Redesigning an antibody Fv against the Xre regulator

The starting design is an antibody Fv that sits on a loop and its flanking helices in the HTH-type transcriptional regulator Xre from Sporomusaceae.

Target sequence: MYIDYNAIGQRIKKIRKQKYFTQEKLAENLEVSTVYISQVENGKTKLSLEMLIRIASLLDTDPGYFITGVSYTTKDYLKSDIAQFLKDFPPEQRQLIIDIAKLITKYK

Starting design: VH: EVQLVESGGGLVQPGGSLRLSCAASGFTFSESSMHWVRQAPGKGLEWVAGIYLEGGSAYYADSVKGRFTISADTSKNTAYLQMNSLRAEDTAVYYCARLADDDGLYFDYWGQGTLVTVSS VL: DIQMTQSPSSLSASVGDRVTITCRASQDRSDYLAWYQQKPGKAPKLLISWASSLESGVPSRFSGSGSGTDFTLTISSLQPEDFATYYCQQHYELPLTFGQGTKVEIK

Structure prediction before any mutation:
Amino acid sequence: MYIDYNAIGQRIKKIRKQKYFTQEKLAENLEVSTVYISQVENGKTKLSLEMLIRIASLLDTDPGYFITGVSYTTKDYLKSDIAQFLKDFPPEQRQLIIDIAKLITKYK
Amino acid sequence: EVQLVESGGGLVQPGGSLRLSCAASGFTFSESSMHWVRQAPGKGLEWVAGIYLEGGSAYYADSVKGRFTISADTSKNTAYLQMNSLRAEDTAVYYCARLADDDGLYFDYWGQGTLVTVSS
Amino acid sequence: DIQMTQSPSSLSASVGDRVTITCRASQDRSDYLAWYQQKPGKAPKLLISWASSLESGVPSRFSGSGSGTDFTLTISSLQPEDFATYYCQQHYELPLTFGQGTKVEIK
């Protein structure tokens, strides 16, 4: 399977708890049921991209982290040698470089 | 058995600083959430700060934001509260407490407390 | 911030009495409520979480009830070791807030 909804759900749960959101608080803010939040976190429901972005916004978290397990925050870009290297590139070229780097790690 | 032992309290003048320590044992510290709750003499309980050790950000009550910093050292199983710019109203017994390991934000274990007195 | 209001602020009771303490939240907290017991010079001790779930090792004479905004702690038959101050705490969201406390004294 290309999309690992169990891994996405586990990352959502982890960030929610780290931000001190209860499941009911998150459900309230999203206007969904607590059952729905539990199903998302356990990988039982295939959440939409729109819902993923809403969750990421409420938890102040990069939605890319939920999908990949890697965060591309502004703070990370500014504080690394890689961020310094990438800052002179257009945004689309930055993403291409990152994608190539991910492919390189697969051959190791 | 779970144990939380606070230290570092004492008498300090207004504007001064203190660092409290909370030594933890009997559980996996690195996977926990540690908090400070204070109690002014003869008064009730007030939540002060919390941190989720695994990659979490620190959170503070409005009354201490910008003056207090919660931190932890997982290699020493110890949480800290750095208190700067202390005021008379910060006088209290400071408890460290462990957040329960479920979806609720309540405390299943507390330390014995350490007294901080801010007085001229 | 969520205000938690306990009633009464203090009470006097005899060993064997049934004691009821109430806690009111300024907004709906569902069942996200904990009760603590604190004896003089000691740290608080968790009694109840989730409005009604008794913590392990807590005597069965303690019970909790309620949901939403109104919560009750009941001690069915007061024992000498139960003279203490009791606090409720909402555990729904930050900042975590406590009731002002209810002191239970010997009559």

Numbering runs sequentially along each chain, and binder residues are marked heavy or light. Target Y20 is surrounded by heavy S33, H35, I51, Y52, Y59, L99 and L105 and light L94. Heavy E54 and D103 form salt bridges with target K14 and R16, while the light chain covers target T22, E24, K25 and E28.

All structures here are computed, and the effect of each change is inferred from those models, not measured. Each variant is made from and compared with the baseline, the best design up to that point.

Problem: Can I order heavy G55->H + Y59->W + D103->N without worrying about losing binding? G55 grazes target Q18, and Y59 lies against target K19 and Y20. D103 pairs with target R16, touches T22 and Q23, and hydrogen-bonds to the Q23 backbone.

Solution: No, predicted binding drops sharply, and no reliable pose emerges. Asparagine lacks the charge for a salt bridge, and the larger rings may crowd the site, but these effects cannot be separated.

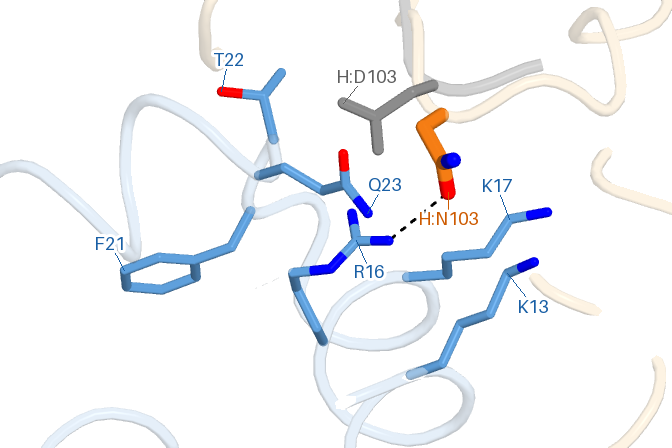
Heavy D103->N near target R16, T22 and Q23, with the old side chain gray, the new one orange and target residues blue. The close-ups each come from a single predicted structure, whose polar contacts are dashed; only those that persist from model to model count as bonds in the text.

Problem: Is heavy Y59->V + D103->L with light Y32->E worth pursuing? The heavy positions contact target K19 and Y20, and R16, T22 and Q23, respectively; light Y32 rests on target T22 and E24.

Solution: No, it is predicted to bind far worse and cannot be placed with confidence. Leucine cannot pair with target R16, and a glutamate beside target E24 may be repelled.

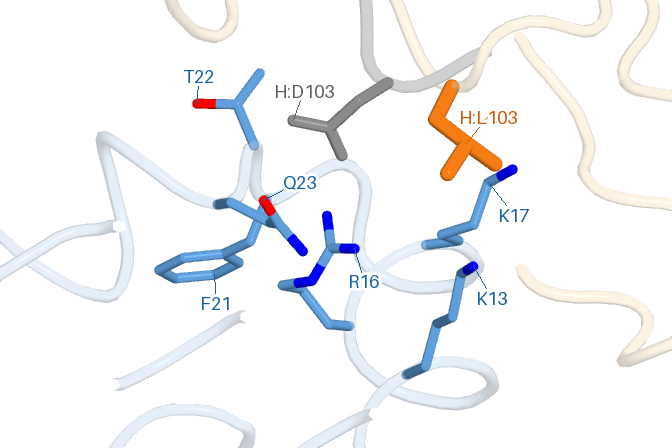
Heavy D103->L, laid onto the baseline pose, near target R16, T22 and Q23.

Problem: Would ordering heavy G50->R + E54->D + D103->E give me a better binder? G50 brushes target Y20, E54 pairs with target K14 and bonds through its backbone to Q18, and D103 pairs with target R16.

Solution: No, a much worse one is expected, with no dependable pose. Both acids keep their charge but change their reach, and arginine may not fit beside target Y20.

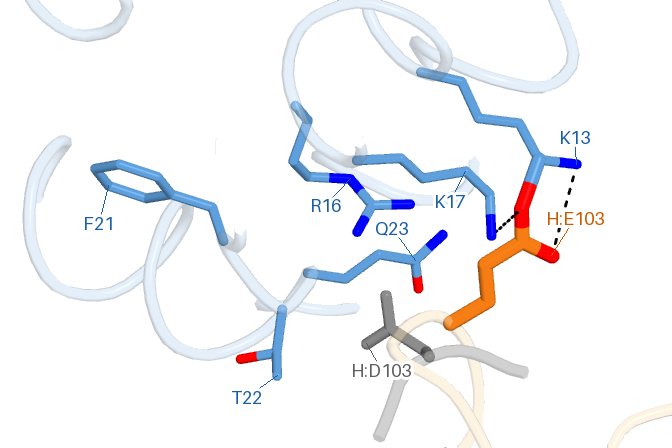
Heavy D103->E near target R16, T22 and Q23.

Problem: Does heavy H35->F + Y52->L with light E93->D retain less affinity than the baseline? Heavy H35 and Y52 both touch and hydrogen-bond to target Y20, Y52 also meets target Q18, and light E93 pairs with target K25.

Solution: Yes, far less by prediction, and the pose is uncertain. Reshaping the wall around target Y20 could be responsible, as could shortening the acid that reaches target K25.

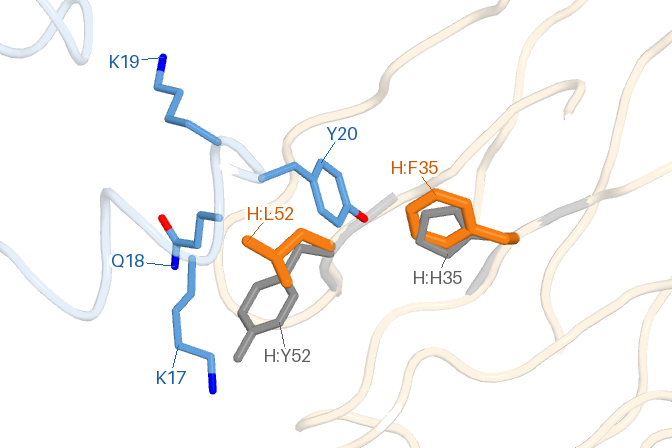
Heavy Y52->L + H35->F, laid onto the baseline pose, near target Q18 and Y20.

Problem: Can I order heavy S33->Y + G56->I + L105->W without putting binding at risk? S33 hydrogen-bonds to target Y20, G56 has no consistent partner, and L105 lies against target Y20 and T22.

Solution: No, modelled binding falls steeply, leaving no trustworthy pose. Every change adds bulk, so there may be too little room left for target Y20.

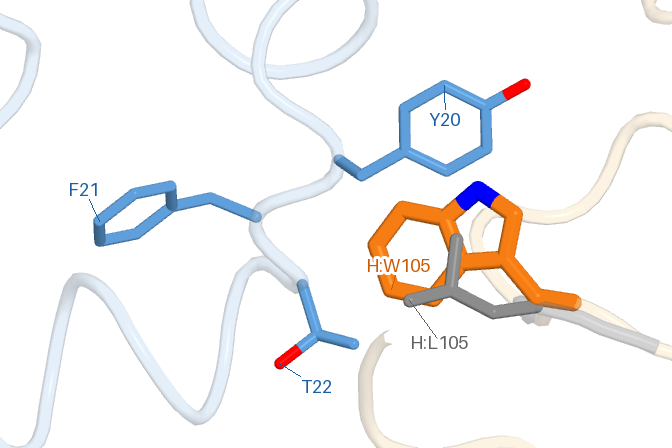
Heavy L105->W near target Y20, F21 and T22.

Problem: Is heavy Y52->H + Y59->V with light Y92->L worth pursuing? Heavy Y52 touches target Q18 and Y20, and heavy Y59 touches target K19 and Y20. Light Y92 covers target E24 and K25 and hydrogen-bonds to T22 and E28.

Solution: Yes, it is predicted to bind better and becomes the baseline. Heavy H52 keeps the old contacts, heavy V59 touches only target Y20, and light L92 keeps target E24 and its backbone bond to T22. Light S30 loses a hydrogen bond to target E24, while light D31 no longer sits near that like charge. Less repulsion may help, but the contacts do not clearly explain the gain.

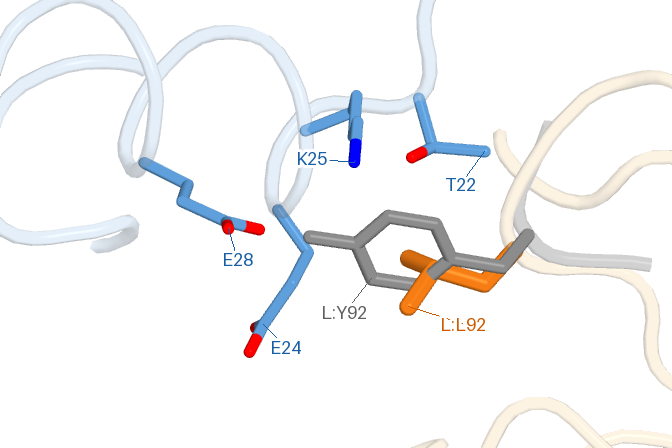
Light Y92->L near target T22, E24, K25 and E28.

Problem: Would light D31->R + Y32->N + L92->Y give me a better binder? D31 now has no steady partner. Y32 and L92 both meet target T22 and E24, with Y32 hydrogen-bonding to the E24 backbone.

Solution: No, a worse one is predicted. Light R31 finds no partner, though light N32 and S30 hydrogen-bond to target E24 and light Y92 regains target K25 and E28. These additions may not replace the broad surface of the lost light Y32 ring.

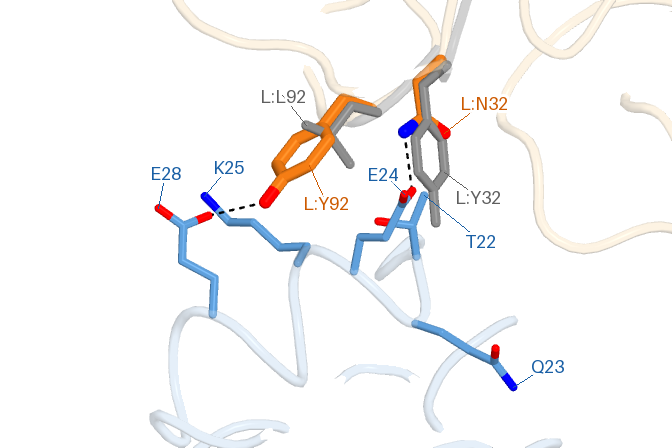
Light L92->Y + Y32->N near target T22, E24, K25 and E28.

Problem: Does heavy H52->Y with light S30->Y + D31->R retain less affinity than the baseline? Heavy H52 meets target Q18 and Y20, light S30 only skims target E24, and light D31 has no regular contact.

Solution: No, it is predicted to hold more and becomes the baseline. Heavy Y52 extends to target K17, and light Y30 lies against target E24 and hydrogen-bonds to E28. Light L92 gains target K25, while heavy S33 stops packing against target Y20. The tyrosines' reach plausibly helps; light R31 has no steady contact, although its charge may suit this acidic patch.

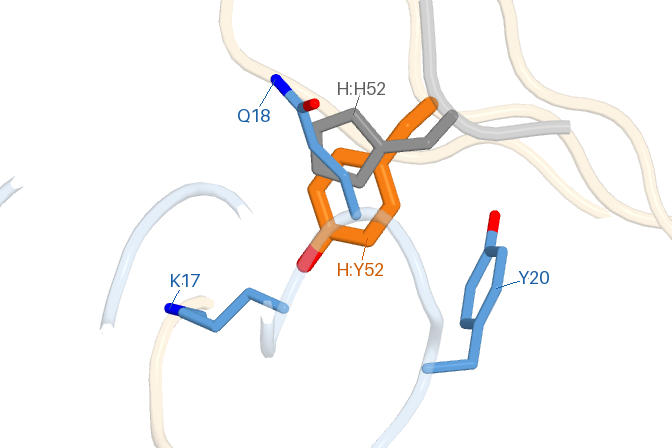
Heavy H52->Y near target K17, Q18 and Y20.

Problem: Can I order heavy G50->A + D101->G with light L92->N and expect to keep binding? Heavy G50 grazes target Y20, heavy D101 now pairs with target K17, and light L92 meets target T22, E24 and K25.

Solution: No, binding likely drops in the model. Heavy A50 presses on target Y20, light N92 adds a bond to target T22, and heavy D102 pairs with target K13. However, the target K17 salt bridge goes, as does packing by light N92 on target K25, heavy L99 on target Y20 and heavy L105 on target T22. Those losses apparently dominate.

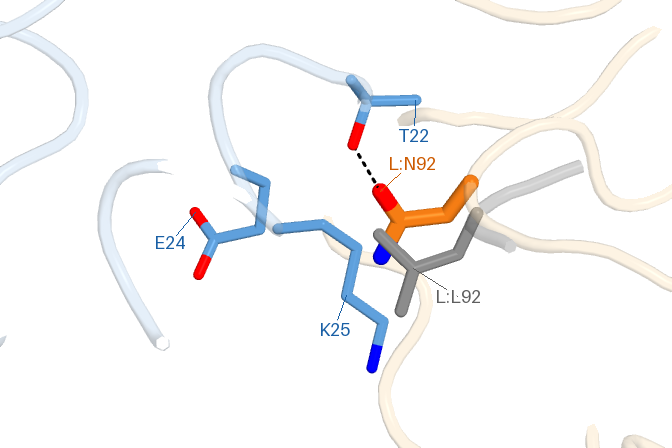
Light L92->N near target T22, E24 and K25.

Problem: Is light Y30->G + Y32->F + L92->Y worth pursuing? Y30 engages target E24 and E28, Y32 covers target T22 and E24, and L92 meets target T22, E24 and K25.

Solution: No, computed binding is far worse. Light G30 loses contact, and light F32 has no hydroxyl to offer the target E24 backbone. Light Y92 reaches target E28 but loses its backbone bond to T22, and heavy D103 packs less on target Q23. Together these probably loosen the light chain's grip.

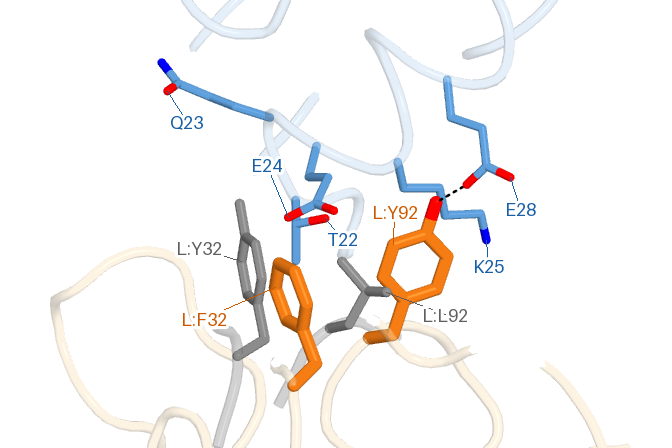
Light L92->Y + Y32->F near target T22, E24, K25 and E28.

Problem: Would heavy S57->A + D101->S with light Y30->G give me a better binder? Heavy S57 hydrogen-bonds to the target Q18 backbone, heavy D101 pairs with target K17, and light Y30 engages target E24 and E28.

Solution: No, a worse one is expected. Heavy A57 merely brushes target Q18 and Y20, heavy S101 has a backbone bond to target K17 instead of a salt bridge, and light G30 has no steady partner. Each lost polar interaction could contribute.

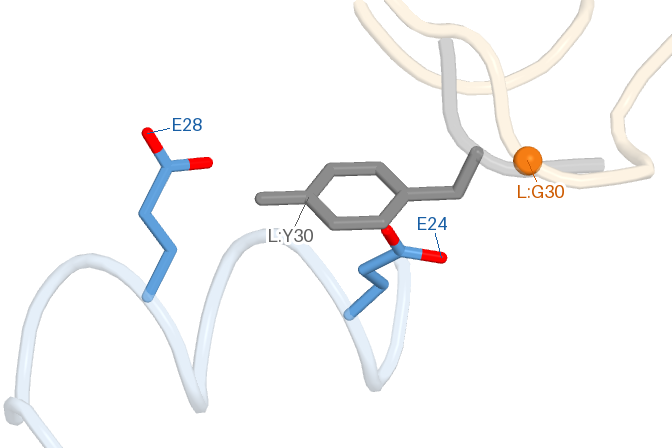
Light Y30->G near target E24 and E28.

Problem: Does light Y30->H + Y32->G + L92->Y retain less affinity than the baseline? Between them, the existing residues cover target T22, E24, K25 and E28.

Solution: Yes, far less is predicted. Light H30 hardly reaches target E24 and E28, and light G32 loses contact. Light Y92 again gains target E28 while losing T22, which seemingly cannot make up for the missing tyrosines.

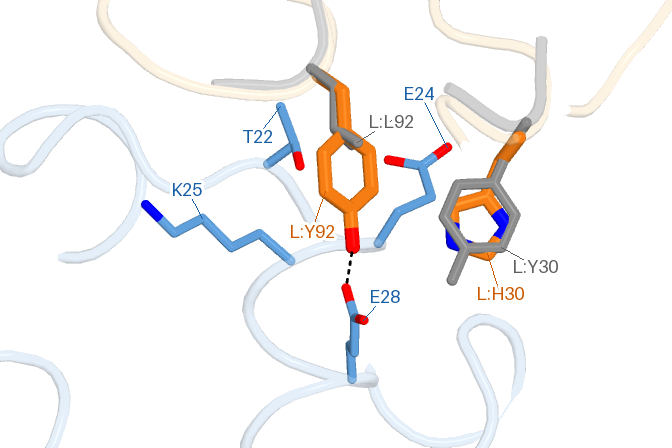
Light L92->Y + Y30->H near target T22, E24, K25 and E28.

Problem: Can I safely order heavy Y52->N + V59->Y with light L92->Y? Heavy Y52 spans target K17, Q18 and Y20, heavy V59 touches target Y20, and light L92 meets target T22, E24 and K25.

Solution: No, predicted binding falls a long way. Heavy N52 bonds to the target K17 backbone but stops packing on K17 and Y20, and heavy E54 loses its salt bridge to target K14. Heavy Y59 regains target K19, and light Y92 bonds to target K25 and E28, while light Y30 loses E28. The added contacts seem to come at the expense of more useful ones.

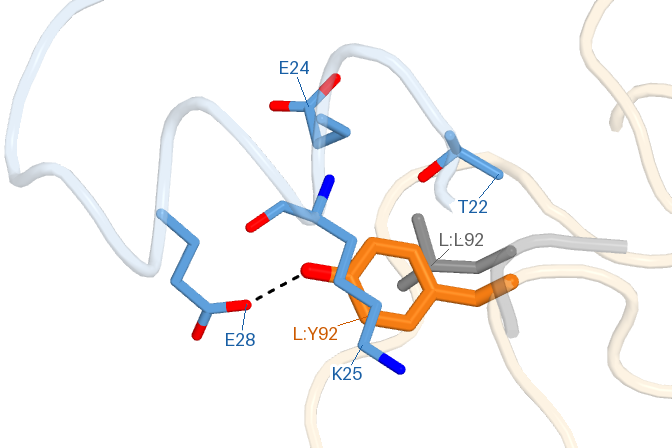
Light L92->Y near target T22, E24, K25 and E28.

Problem: Is heavy I51->W + S57->Y + L99->V worth pursuing? I51 bonds through its backbone to target Y20, S57 bonds to the target Q18 backbone, and L99 rests against target Y20.

Solution: No, it is predicted to bind much worse, without a credible pose. The large rings may distort the binder's loop, and valine may fall short of target Y20.

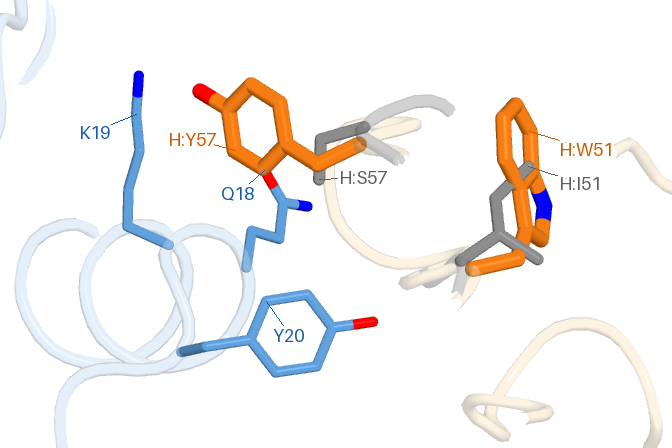
Heavy S57->Y + I51->W, laid onto the baseline pose, near target Q18, K19 and Y20.

Problem: Would heavy I51->T + Y52->H with light L92->T give me a better binder? Both heavy residues bond through their backbones to target Y20, Y52 also covers target K17 and Q18, and light L92 meets target T22, E24 and K25.

Solution: No, a far worse one is predicted. The backbone bonds survive, and heavy H52 trades packing on target K17 for a hydrogen bond. Light T92 leaves target E24 and K25, light E93 nears the like-charged target E28, and heavy E54 loses its salt bridge to target K14. Since heavy H52 featured in an earlier improvement, it is unlikely to be the whole cause.

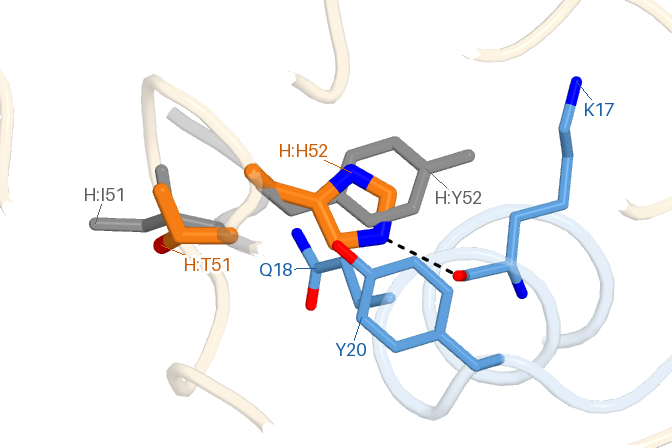
Heavy Y52->H + I51->T near target K17, Q18 and Y20.

Problem: Does heavy V59->Y with light Y32->F + L92->M retain less affinity than the baseline? Heavy V59 touches target Y20, light Y32 covers target T22 and bonds to the E24 backbone, and light L92 meets target T22, E24 and K25.

Solution: Yes, far less in the model. Light M92 keeps the old contacts, heavy Y59 adds target K19, and heavy S33 packs on target Y20 again. Light F32 loses the bond to target E24, which may matter, but the contacts hardly explain so large a drop.

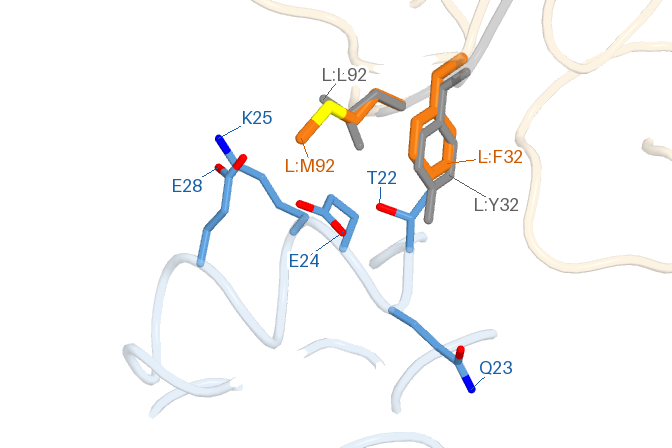
Light L92->M + Y32->F near target T22, E24, K25 and E28.

The best design overall carries heavy Y59->V with light S30->Y + D31->R + Y92->L. It is predicted to bind far better than the start, with a moderately confident interface.

Final design: VH: EVQLVESGGGLVQPGGSLRLSCAASGFTFSESSMHWVRQAPGKGLEWVAGIYLEGGSAVYADSVKGRFTISADTSKNTAYLQMNSLRAEDTAVYYCARLADDDGLYFDYWGQGTLVTVSS VL: DIQMTQSPSSLSASVGDRVTITCRASQDRYRYLAWYQQKPGKAPKLLISWASSLESGVPSRFSGSGSGTDFTLTISSLQPEDFATYYCQQHLELPLTFGQGTKVEIK

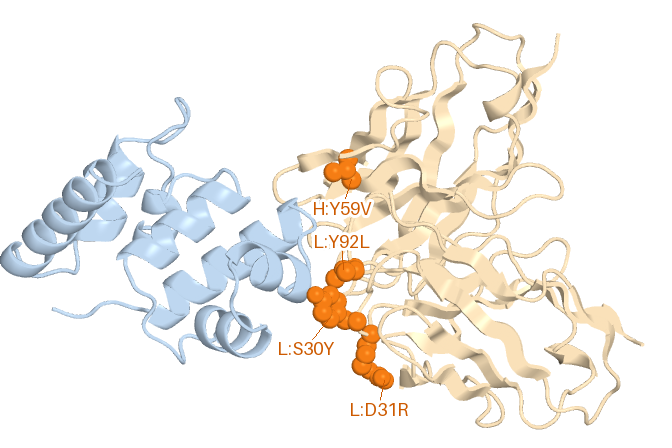
The whole final complex, with the target pale blue, the binder pale orange and side chains that differ from the start as orange spheres.

What does this target want? The predictions favor a snug enclosure for target Y20, with small, polar heavy S33, the rings of heavy H35 and Y52, and aliphatic heavy I51, V59, L99 and L105 and light L94. They favor acids at heavy E54, D103 and D101 and light E93, facing target K14, R16, K17 and K25 respectively, and a small hydroxyl at heavy S57 for the target Q18 backbone. Along target T22, E24, K25 and E28, they favor light Y30 and Y32, which offer both a ring and a hydroxyl, beside light L92.

They argue against crowding target Y20, removing or resizing those acids, replacing light Y32, or restoring tyrosine at heavy 59 or light 92 merely to add contacts. Because changes always came in groups, these preferences remain inferences rather than isolated effects.